The surface this binder covers is a mostly helical face of a DUF3077 domain-containing protein from Pseudomonas. A tryptophan lies near its middle, among methionines, leucines and small side chains, with polar and acidic residues toward the edges. The binder, a 94-residue miniprotein, meets it mainly through its third and fourth helices and the loop between them.

Target sequence: MTDLETTIIEQARHELQNLRRALLMPVGDDRIATLASSFWMLSGLTMLASLENSGLSKKAAEELHTLDREAGQAIAAAGLLGAIRKA

Starting binder sequence: SILSKYSEETIDKAVDIAMKPNFDEKDAKELEKLLGIDQSPEVKRLFVLMFEAFNKAYNYLKPKFKPFFLKISSRQMLEKLLKFIDKIIEKFKQ

Backbone model:
């Protein structure tokens, strides 16, 4: 795995960790804003891996998609997905 | 913080461009100019790809989040993105 791929995946793992910590914050706009920014960053890194000329291997893209899926599952398990949309 | 070198007006403009529904290469170059990205052609290409990807992520997240929450998160997101680009530049261009 290249240094670029490692750096991107490490950042994505950091954002997933941030998202999981944000789920422990008190209910409110700050929690939702933090969840949204972390999920936005993680999803963006995942989509970068899908762009032409990104230079990322299929294996790296699959790891990123796994992390992105874990983020969505964490939000869904906390029961926040519908509340986020309705707020 | 990495955003402290920009005025509030500049940050607001950058966020507005990043959140456009029809983001294209012209928008990416406007961001490059607005944020003062004075780097090699290879770094500029990465910058464009990053912003394109992040605009696609915005449009993916838009139906999942109330637009107000994406708007209030946008400054944090811009900060994260710029920090990440600086990390890449530092790691691979020095």
């Amino acid at each position: 795995m290249t240094d670029l791929e490692t750096t991107i995946i490490e950042q994505a793992r950091h954002e997933l960790q941030n998202l999981r910590r944000a789920l422990l914050m008190p209910v409110g706009d700050d929690r939702i804003a933090t969840l949204a920014s972390s999920f936005w960053m993680l999803s963006g890194l995942t989509m970068l891996a899908s762009l032409e000329n990104s230079g990322l291997s299929k294996k790296a893209a699959e790891e990123l998609h796994t992390l992105d899926r874990e983020a969505g599952q964490a939000i869904a398990a906390a029961g926040l997905l519908g509340a986020i949309r309705k707020a | 913080s990495i955003l402290s070198k920009y005025s509030e007006e500049t940050i607001d403009k950058a966020v507005d461009i990043a959140m456009k529904p029809n983001f294209d290469e012209k928008d990416a170059k406007e961001l490059e100019k607005l944020l003062g990205i004075d780097q090699s052609p290879e770094v500029k290409r990465l910058f464009v790809l990053m912003f394109e990807a992040f605009n696609k992520a915005y449009n993916y997240l838009k139906p999942k989040f109330k637009p107000f929450f994406l708007k209030i998160s946008s400054r944090q997101m811009l900060e994260k993105l710029l920090k990440f680009i600086d990390k890449i530049i530092e790691k691979f261009k020095q």

Every structure and every effect on binding described here is computed, not measured. Each trial makes one or more swaps in the binder and is compared with the current lead, the best design so far.

## Trial 1: positions 58, 87 and 91

What does Y58L/K87Y/K91L, spanning helices 3 and 4, do to the starting design?

Prediction: Modelled affinity decreases sharply. In the starting binder, Tyr58 rests against target Trp40, while Lys87 and Lys91 hydrogen-bond to target Gln11 and Thr7, respectively. The variant cannot be placed reliably on the target. Losing an aromatic contact or those polar bonds could be responsible, but the swaps cannot be judged separately.

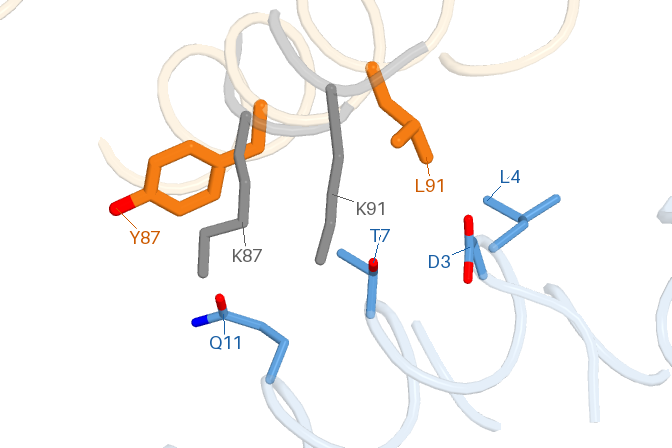
K91L and K87Y near target Asp3, Leu4, Thr7 and Gln11, with the variant overlaid on the earlier pose, old side chains gray, new ones orange and target residues blue. The close-ups each come from a single predicted structure, whose polar contacts are dashed; the text goes by what most predictions agree on, which may be fewer bonds.

## Trial 2: position 80

How does K80V, in helix 4, fare?

Prediction: The binder is far less likely to bind, by the model. Its Lys80 lies along target Ser37 and Met41 and forms a salt bridge with target Glu15. Valine has neither the reach nor the charge for this, which may be why no dependable bound structure emerges.

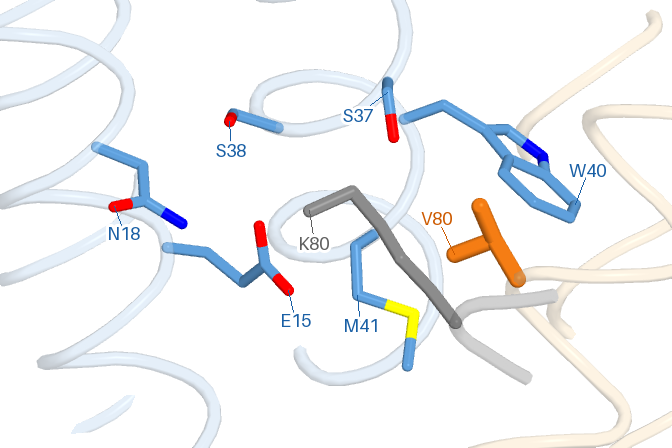
K80V beside target Glu15, Ser37 and Met41.

## Trial 3: position 73

What follows from S73A, which removes a hydroxyl from helix 4?

Prediction: Computed affinity increases greatly, and this variant becomes the current lead. Binder Ser73 sits against target Ala33, Ala36 and Ser37, and alanine keeps the latter two contacts. The serine makes no hydrogen bond to the target, so alanine plausibly fits the same tight spot without the cost of burying a polar group.

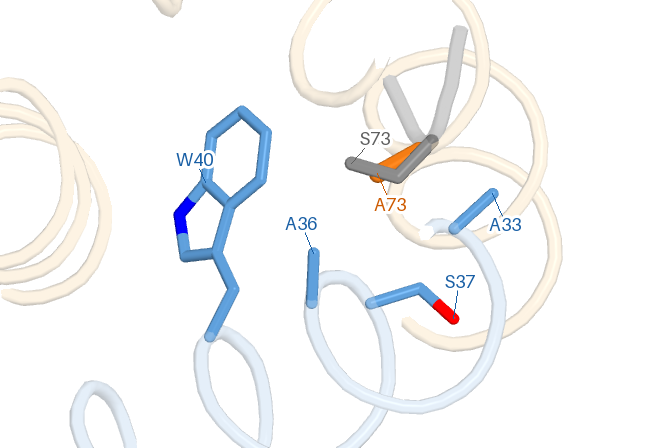
S73A among target Ala33, Ala36, Ser37 and Trp40.

## Trial 4: position 66

What happens with K66R, in the binder's loop?

Prediction: The swap is expected to reduce affinity severely. Binder Lys66 touches the target's last residue, Ala87, and hydrogen-bonds to its backbone. Arginine keeps the charge but ends in a broader, flatter group. The variant has no trustworthy placement, so contacts cannot explain why so modest a change costs so much.

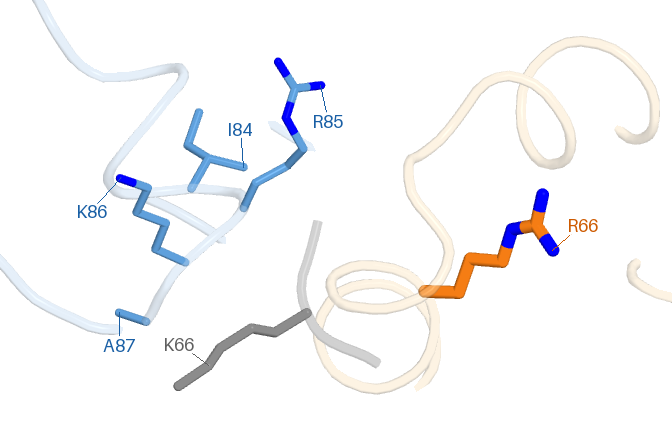
K66R, overlaid on the earlier pose, near target Ile84, Arg85, Lys86 and Ala87.

## Trial 5: position 57

How does the design respond to A57L in helix 3?

Prediction: The predicted effect is strongly negative. Binder Ala57 fits against target Ser43 and Met47, whereas the leucine variant settles into no convincing complex. The helices probably approach too closely here to admit a larger side chain, even a hydrophobic one.

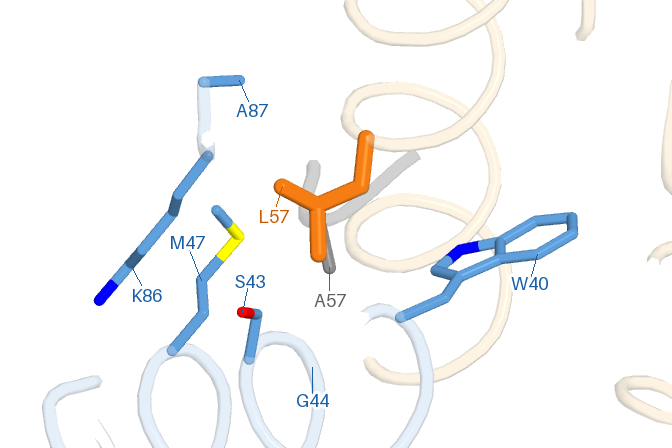
A57L facing target Trp40, Ser43, Gly44 and Met47.

## Trial 6: position 65

What is the effect of F65V in the loop?

Prediction: The variant is far inferior by the score. Binder Phe65 spans target Ile32, Ala36 and Ile84, but valine reaches only Ile84. The shorter side chain seems unable to tie the loop to the hydrophobic patch on the target helix.

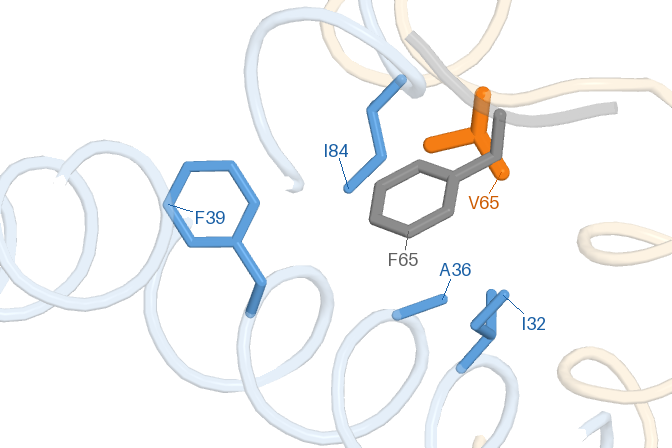
F65V with target Ile32, Ala36, Phe39 and Ile84.

## Trial 7: position 54

What comes of F54A, which removes a ring from helix 3?

Prediction: Expected affinity is about the same, and the current lead stays. Alanine keeps the backbone hydrogen bond to target Trp40 but gives up the ring's contacts with target Met41, Gly44 and Leu45. New contacts elsewhere may compensate, including binder Leu81 with target Met41 and binder Phe65 with target Phe39.

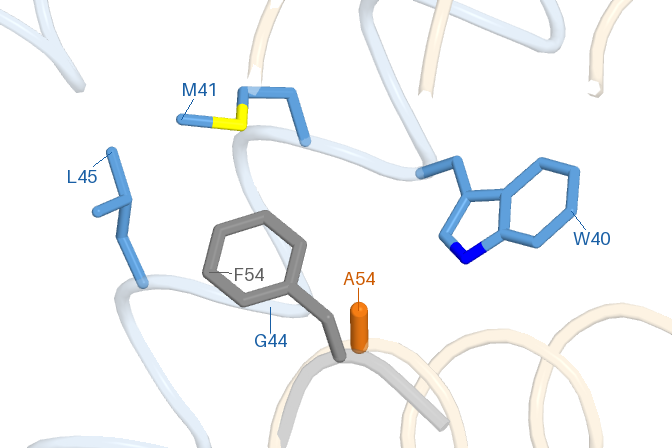
F54A opposite target Trp40, Met41, Gly44 and Leu45.

## Trial 8: positions 58, 77 and 91

How does Y58E/M77V/K91Y, across helices 3 and 4, compare?

Prediction: Modelled affinity decreases. Binder Glu58 still meets target Trp40, binder Val77 touches target Ser37 and Trp40 but loses methionine's contact with Met41, and binder Tyr91 reaches target Asp3 and Leu4. A charge beside the tryptophan or thinner cover over Met41 might be the cost, though no swap is isolated.

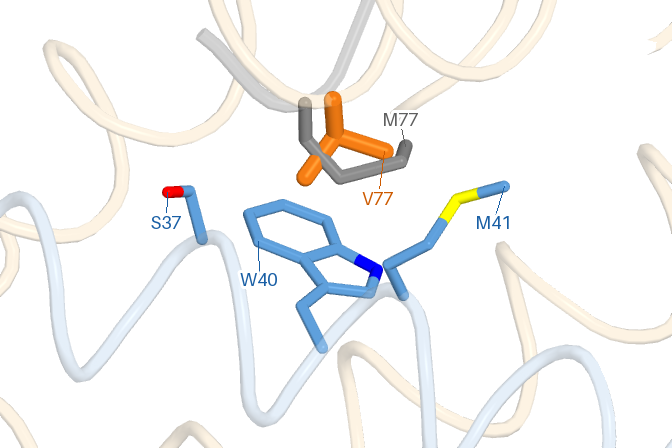
M77V next to target Ser37, Trp40 and Met41.

## Trial 9: position 88

What does I88Y do, late in helix 4?

Prediction: Binding becomes much less likely, by the model. Binder Ile88 nestles against target Leu4 and Thr7, while tyrosine keeps only Leu4. Binder Met50 also parts from target Leu48, and binder Phe84 from target Leu45, suggesting that the bulky ring disturbs packing beyond its own site.

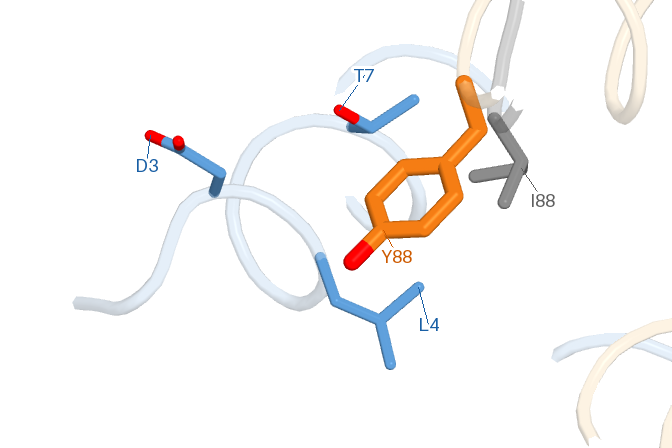
I88Y near target Asp3, Leu4 and Thr7.

## Trial 10: position 65

What if F65Y adds a hydroxyl to this ring in the loop?

Prediction: A large reduction in affinity is expected. Like valine, tyrosine retains target Ile84 and loses target Ile32 and Ala36. With both a smaller and a more polar replacement faring poorly, the site appears to favor phenylalanine's combination of reach and a nonpolar tip.

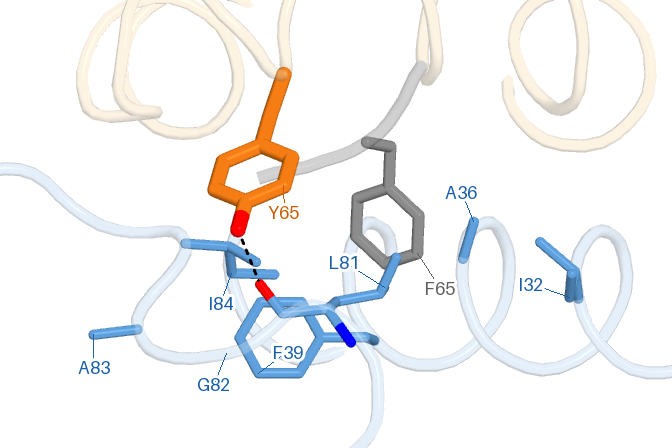
F65Y amid target Ile32, Ala36, Phe39 and Ile84.

## Trial 11: position 57

Where does A57V, in helix 3, leave the design?

Prediction: Computed affinity decreases steeply. Valine keeps alanine's contacts with target Ser43 and Met47 and adds Trp40, but binder Tyr60 comes away from target Met47, and binder Ala73 from target Ala36. Together with the leucine result, this suggests that extra bulk here displaces its neighbors.

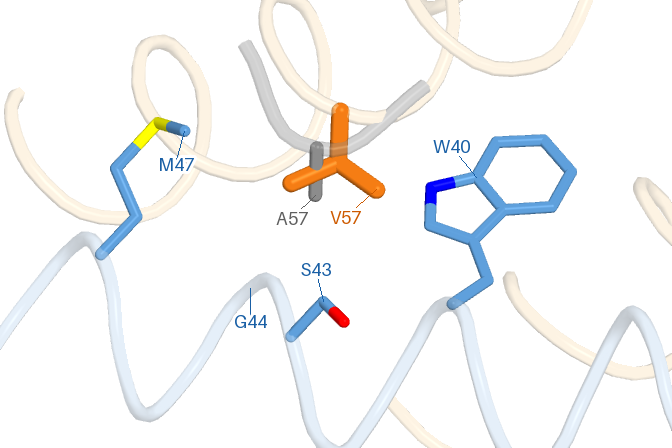
A57V against target Trp40, Ser43, Gly44 and Met47.

## Trial 12: position 54

What does F54M bring to helix 3?

Prediction: The predicted effect is positive, and F54M joins S73A in the current lead. Methionine keeps the backbone hydrogen bond to target Trp40 and the contacts with Met41 and Gly44, though not Leu45, while binder Phe65 gains target Phe39. A flexible chain may settle more easily here, but alanine brings the same Phe39 contact without benefit, so the cause is uncertain.

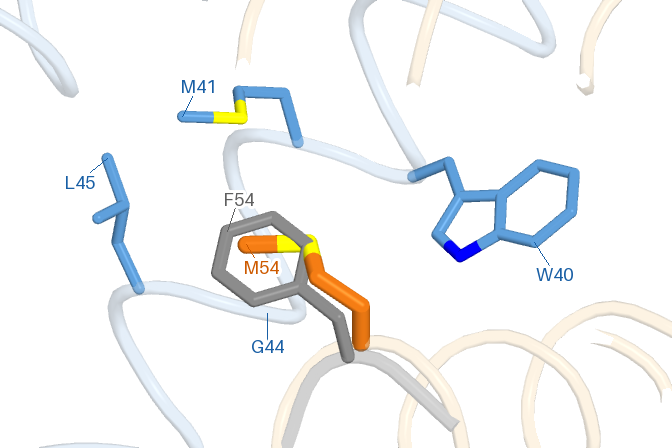
F54M alongside target Trp40, Met41, Gly44 and Leu45.

## Trial 13: position 64

How does K64R, at the end of helix 3, turn out?

Prediction: The computed effect is neutral, and the swap is not kept. Binder Lys64 only grazes target Phe39, Leu81, Ile84 and Arg85, and arginine brushes the last three just as lightly. Exchanging one positive side chain for another probably matters little at this rim.

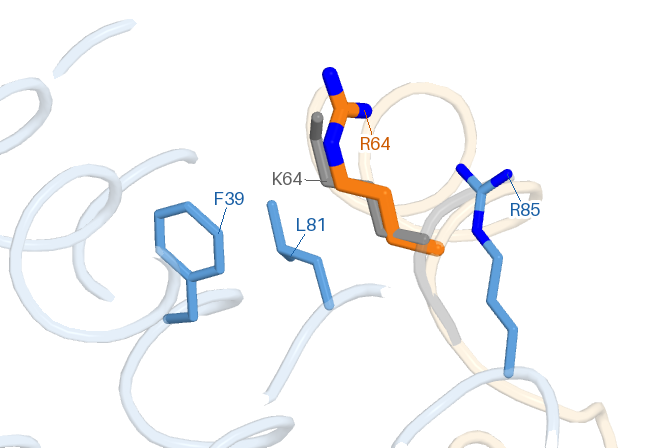
K64R near target Phe39, Leu81 and Arg85.

## Trial 14: positions 64, 77 and 91

What results from K64R/M77F/K91I, in helices 3 and 4?

Prediction: The combination is expected to enhance affinity, and all three swaps enter the current lead. Binder Phe77 covers target Trp40 and Met41, where methionine in the preceding lead meets only Trp40. Binder Ile91 keeps lysine's contact with target Thr7 and adds Asp3, while binder Arg64 stays peripheral. Since K64R alone is neutral, added nonpolar packing at 77 or 91 is the likelier cause, but neither can be singled out.

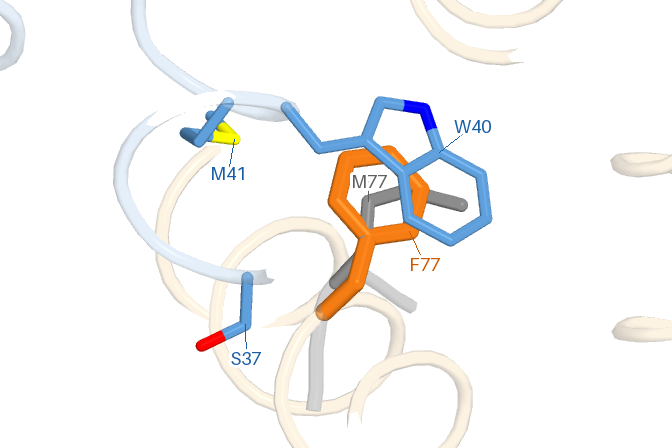
M77F beside target Ser37, Trp40 and Met41.

## Trial 15: position 61

What happens when L61F puts a ring into helix 3?

Prediction: The design is markedly inferior by the score. Binder Leu61 fits among target Ala36, Phe39 and Trp40, and phenylalanine trades Ala36 for Ser43. Neighboring binder Tyr60 loses target Phe39 and Met47. The ring seems to crowd this region, at a cost that new contacts with target Ile84 and Arg85 do not repay.

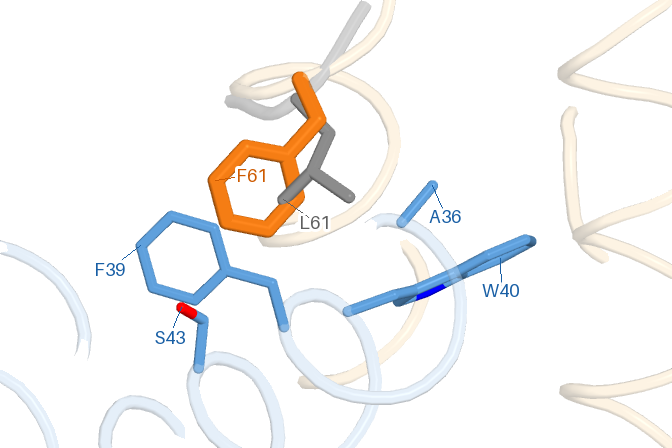
L61F among target Ala36, Phe39, Trp40 and Ser43.

## Trial 16: position 60

How does Y60K, also in helix 3, affect the design?

Prediction: Modelled affinity decreases greatly. Binder Tyr60 lies across target Phe39 and Met47, and with lysine the bound arrangement is uncertain. A flexible, charged chain is presumably a poor substitute for a flat ring on these nonpolar partners.

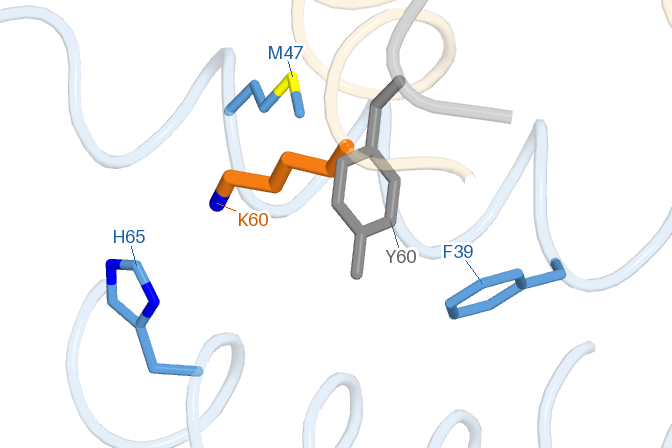
Y60K, overlaid on the earlier pose, with target Phe39, Met47 and His65.

## Trial 17: position 54

What does M54F, restoring the original residue in helix 3, do now?

Prediction: The variant is about as likely to bind, by the model, so methionine stays. Both residues make the backbone hydrogen bond to target Trp40 and touch Met41, Gly44 and Leu45. Methionine's earlier advantage may therefore depend on the surrounding binder residues.

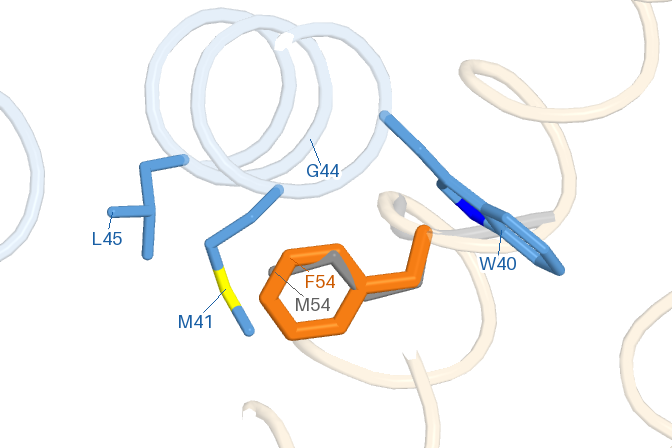
M54F facing target Trp40, Met41, Gly44 and Leu45.

## Trial 18: position 72

What is the result of I72K, early in helix 4?

Prediction: Expected affinity is essentially unchanged, and isoleucine remains. Binder Ile72 touches target Ala33. Lysine keeps that contact, reaches target Asp29 and forms a salt bridge with target Asp30. At the edge of an interface, such a pairing may only repay the cost of taking both charges partly out of water.

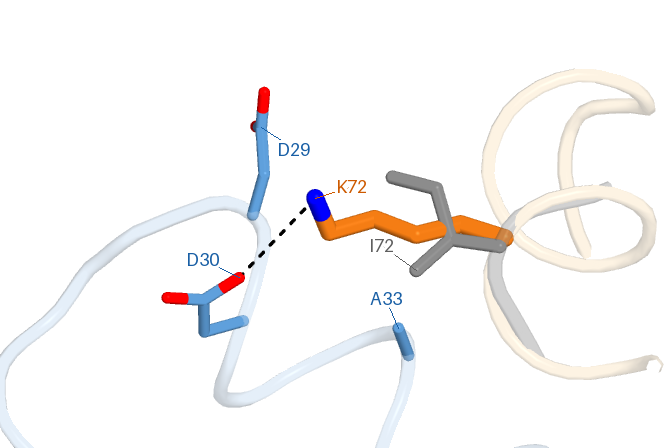
I72K near target Asp29, Asp30 and Ala33.

## Trial 19: position 84

How does F84L, in helix 4, compare?

Prediction: The two designs are roughly level by the score, and the swap is not adopted. Binder Phe84 touches target Thr7, Ile8, Gln11, Met41 and Leu45, while leucine keeps only Gln11. Binder Lys87 also loses its hydrogen bond to that glutamine. The contacts do not explain why these losses are tolerated.

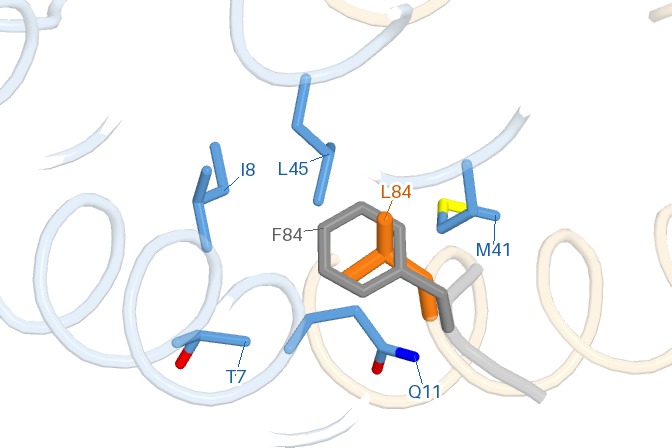
F84L with target Thr7, Ile8, Gln11, Met41 and Leu45.

## The resulting design

The best design overall comes from trial 14. It carries F54M/K64R/S73A/M77F/K91I and is far more likely to bind than the starting design, by the model.

Final binder sequence: SILSKYSEETIDKAVDIAMKPNFDEKDAKELEKLLGIDQSPEVKRLFVLMFEAMNKAYNYLKPRFKPFFLKIASRQFLEKLLKFIDKIIEIFKQ

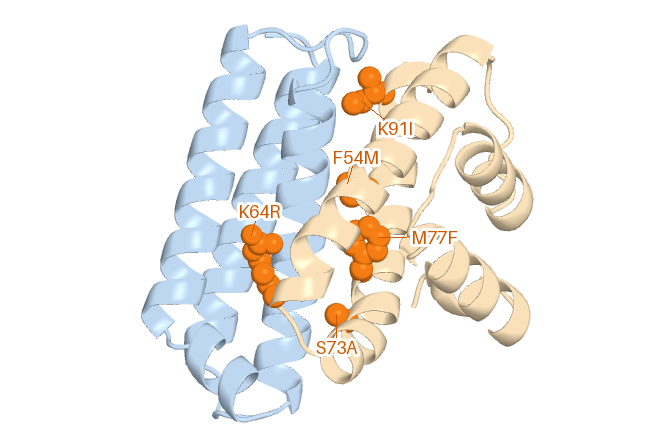
The whole final complex, with the target pale blue, the binder pale orange and the side chains that differ from the start as orange spheres.

## What does this target want from a binder?

The predictions favor a closely fitted, largely nonpolar surface around target Trp40, running from Ile32 to Leu48. Where the helices come close, they favor alanine, at binder positions 57 and 73. S73A gives the only large predicted gain from a single swap.

Around these small residues, the model prefers binder Tyr60 across target Phe39 and Met47, binder Leu61 beside target Trp40, and binder Phe65 on target Ile32 and Ala36. It also favors binder Ile88 against target Leu4, the long, positive binder Lys80 opposite target Glu15, and, for unclear reasons, lysine over arginine at binder position 66. Binder Phe77 and Ile91 are supported only as part of a combination, while positions 54, 64, 72 and 84 tolerate the replacements tried.

The predictions argue against added bulk at binder positions 57, 61 and 88, a shorter or more polar side chain at 65, lysine in place of the ring at 60, and a short, uncharged residue at 80. They favor preserving the central fit over adding contacts at the rim.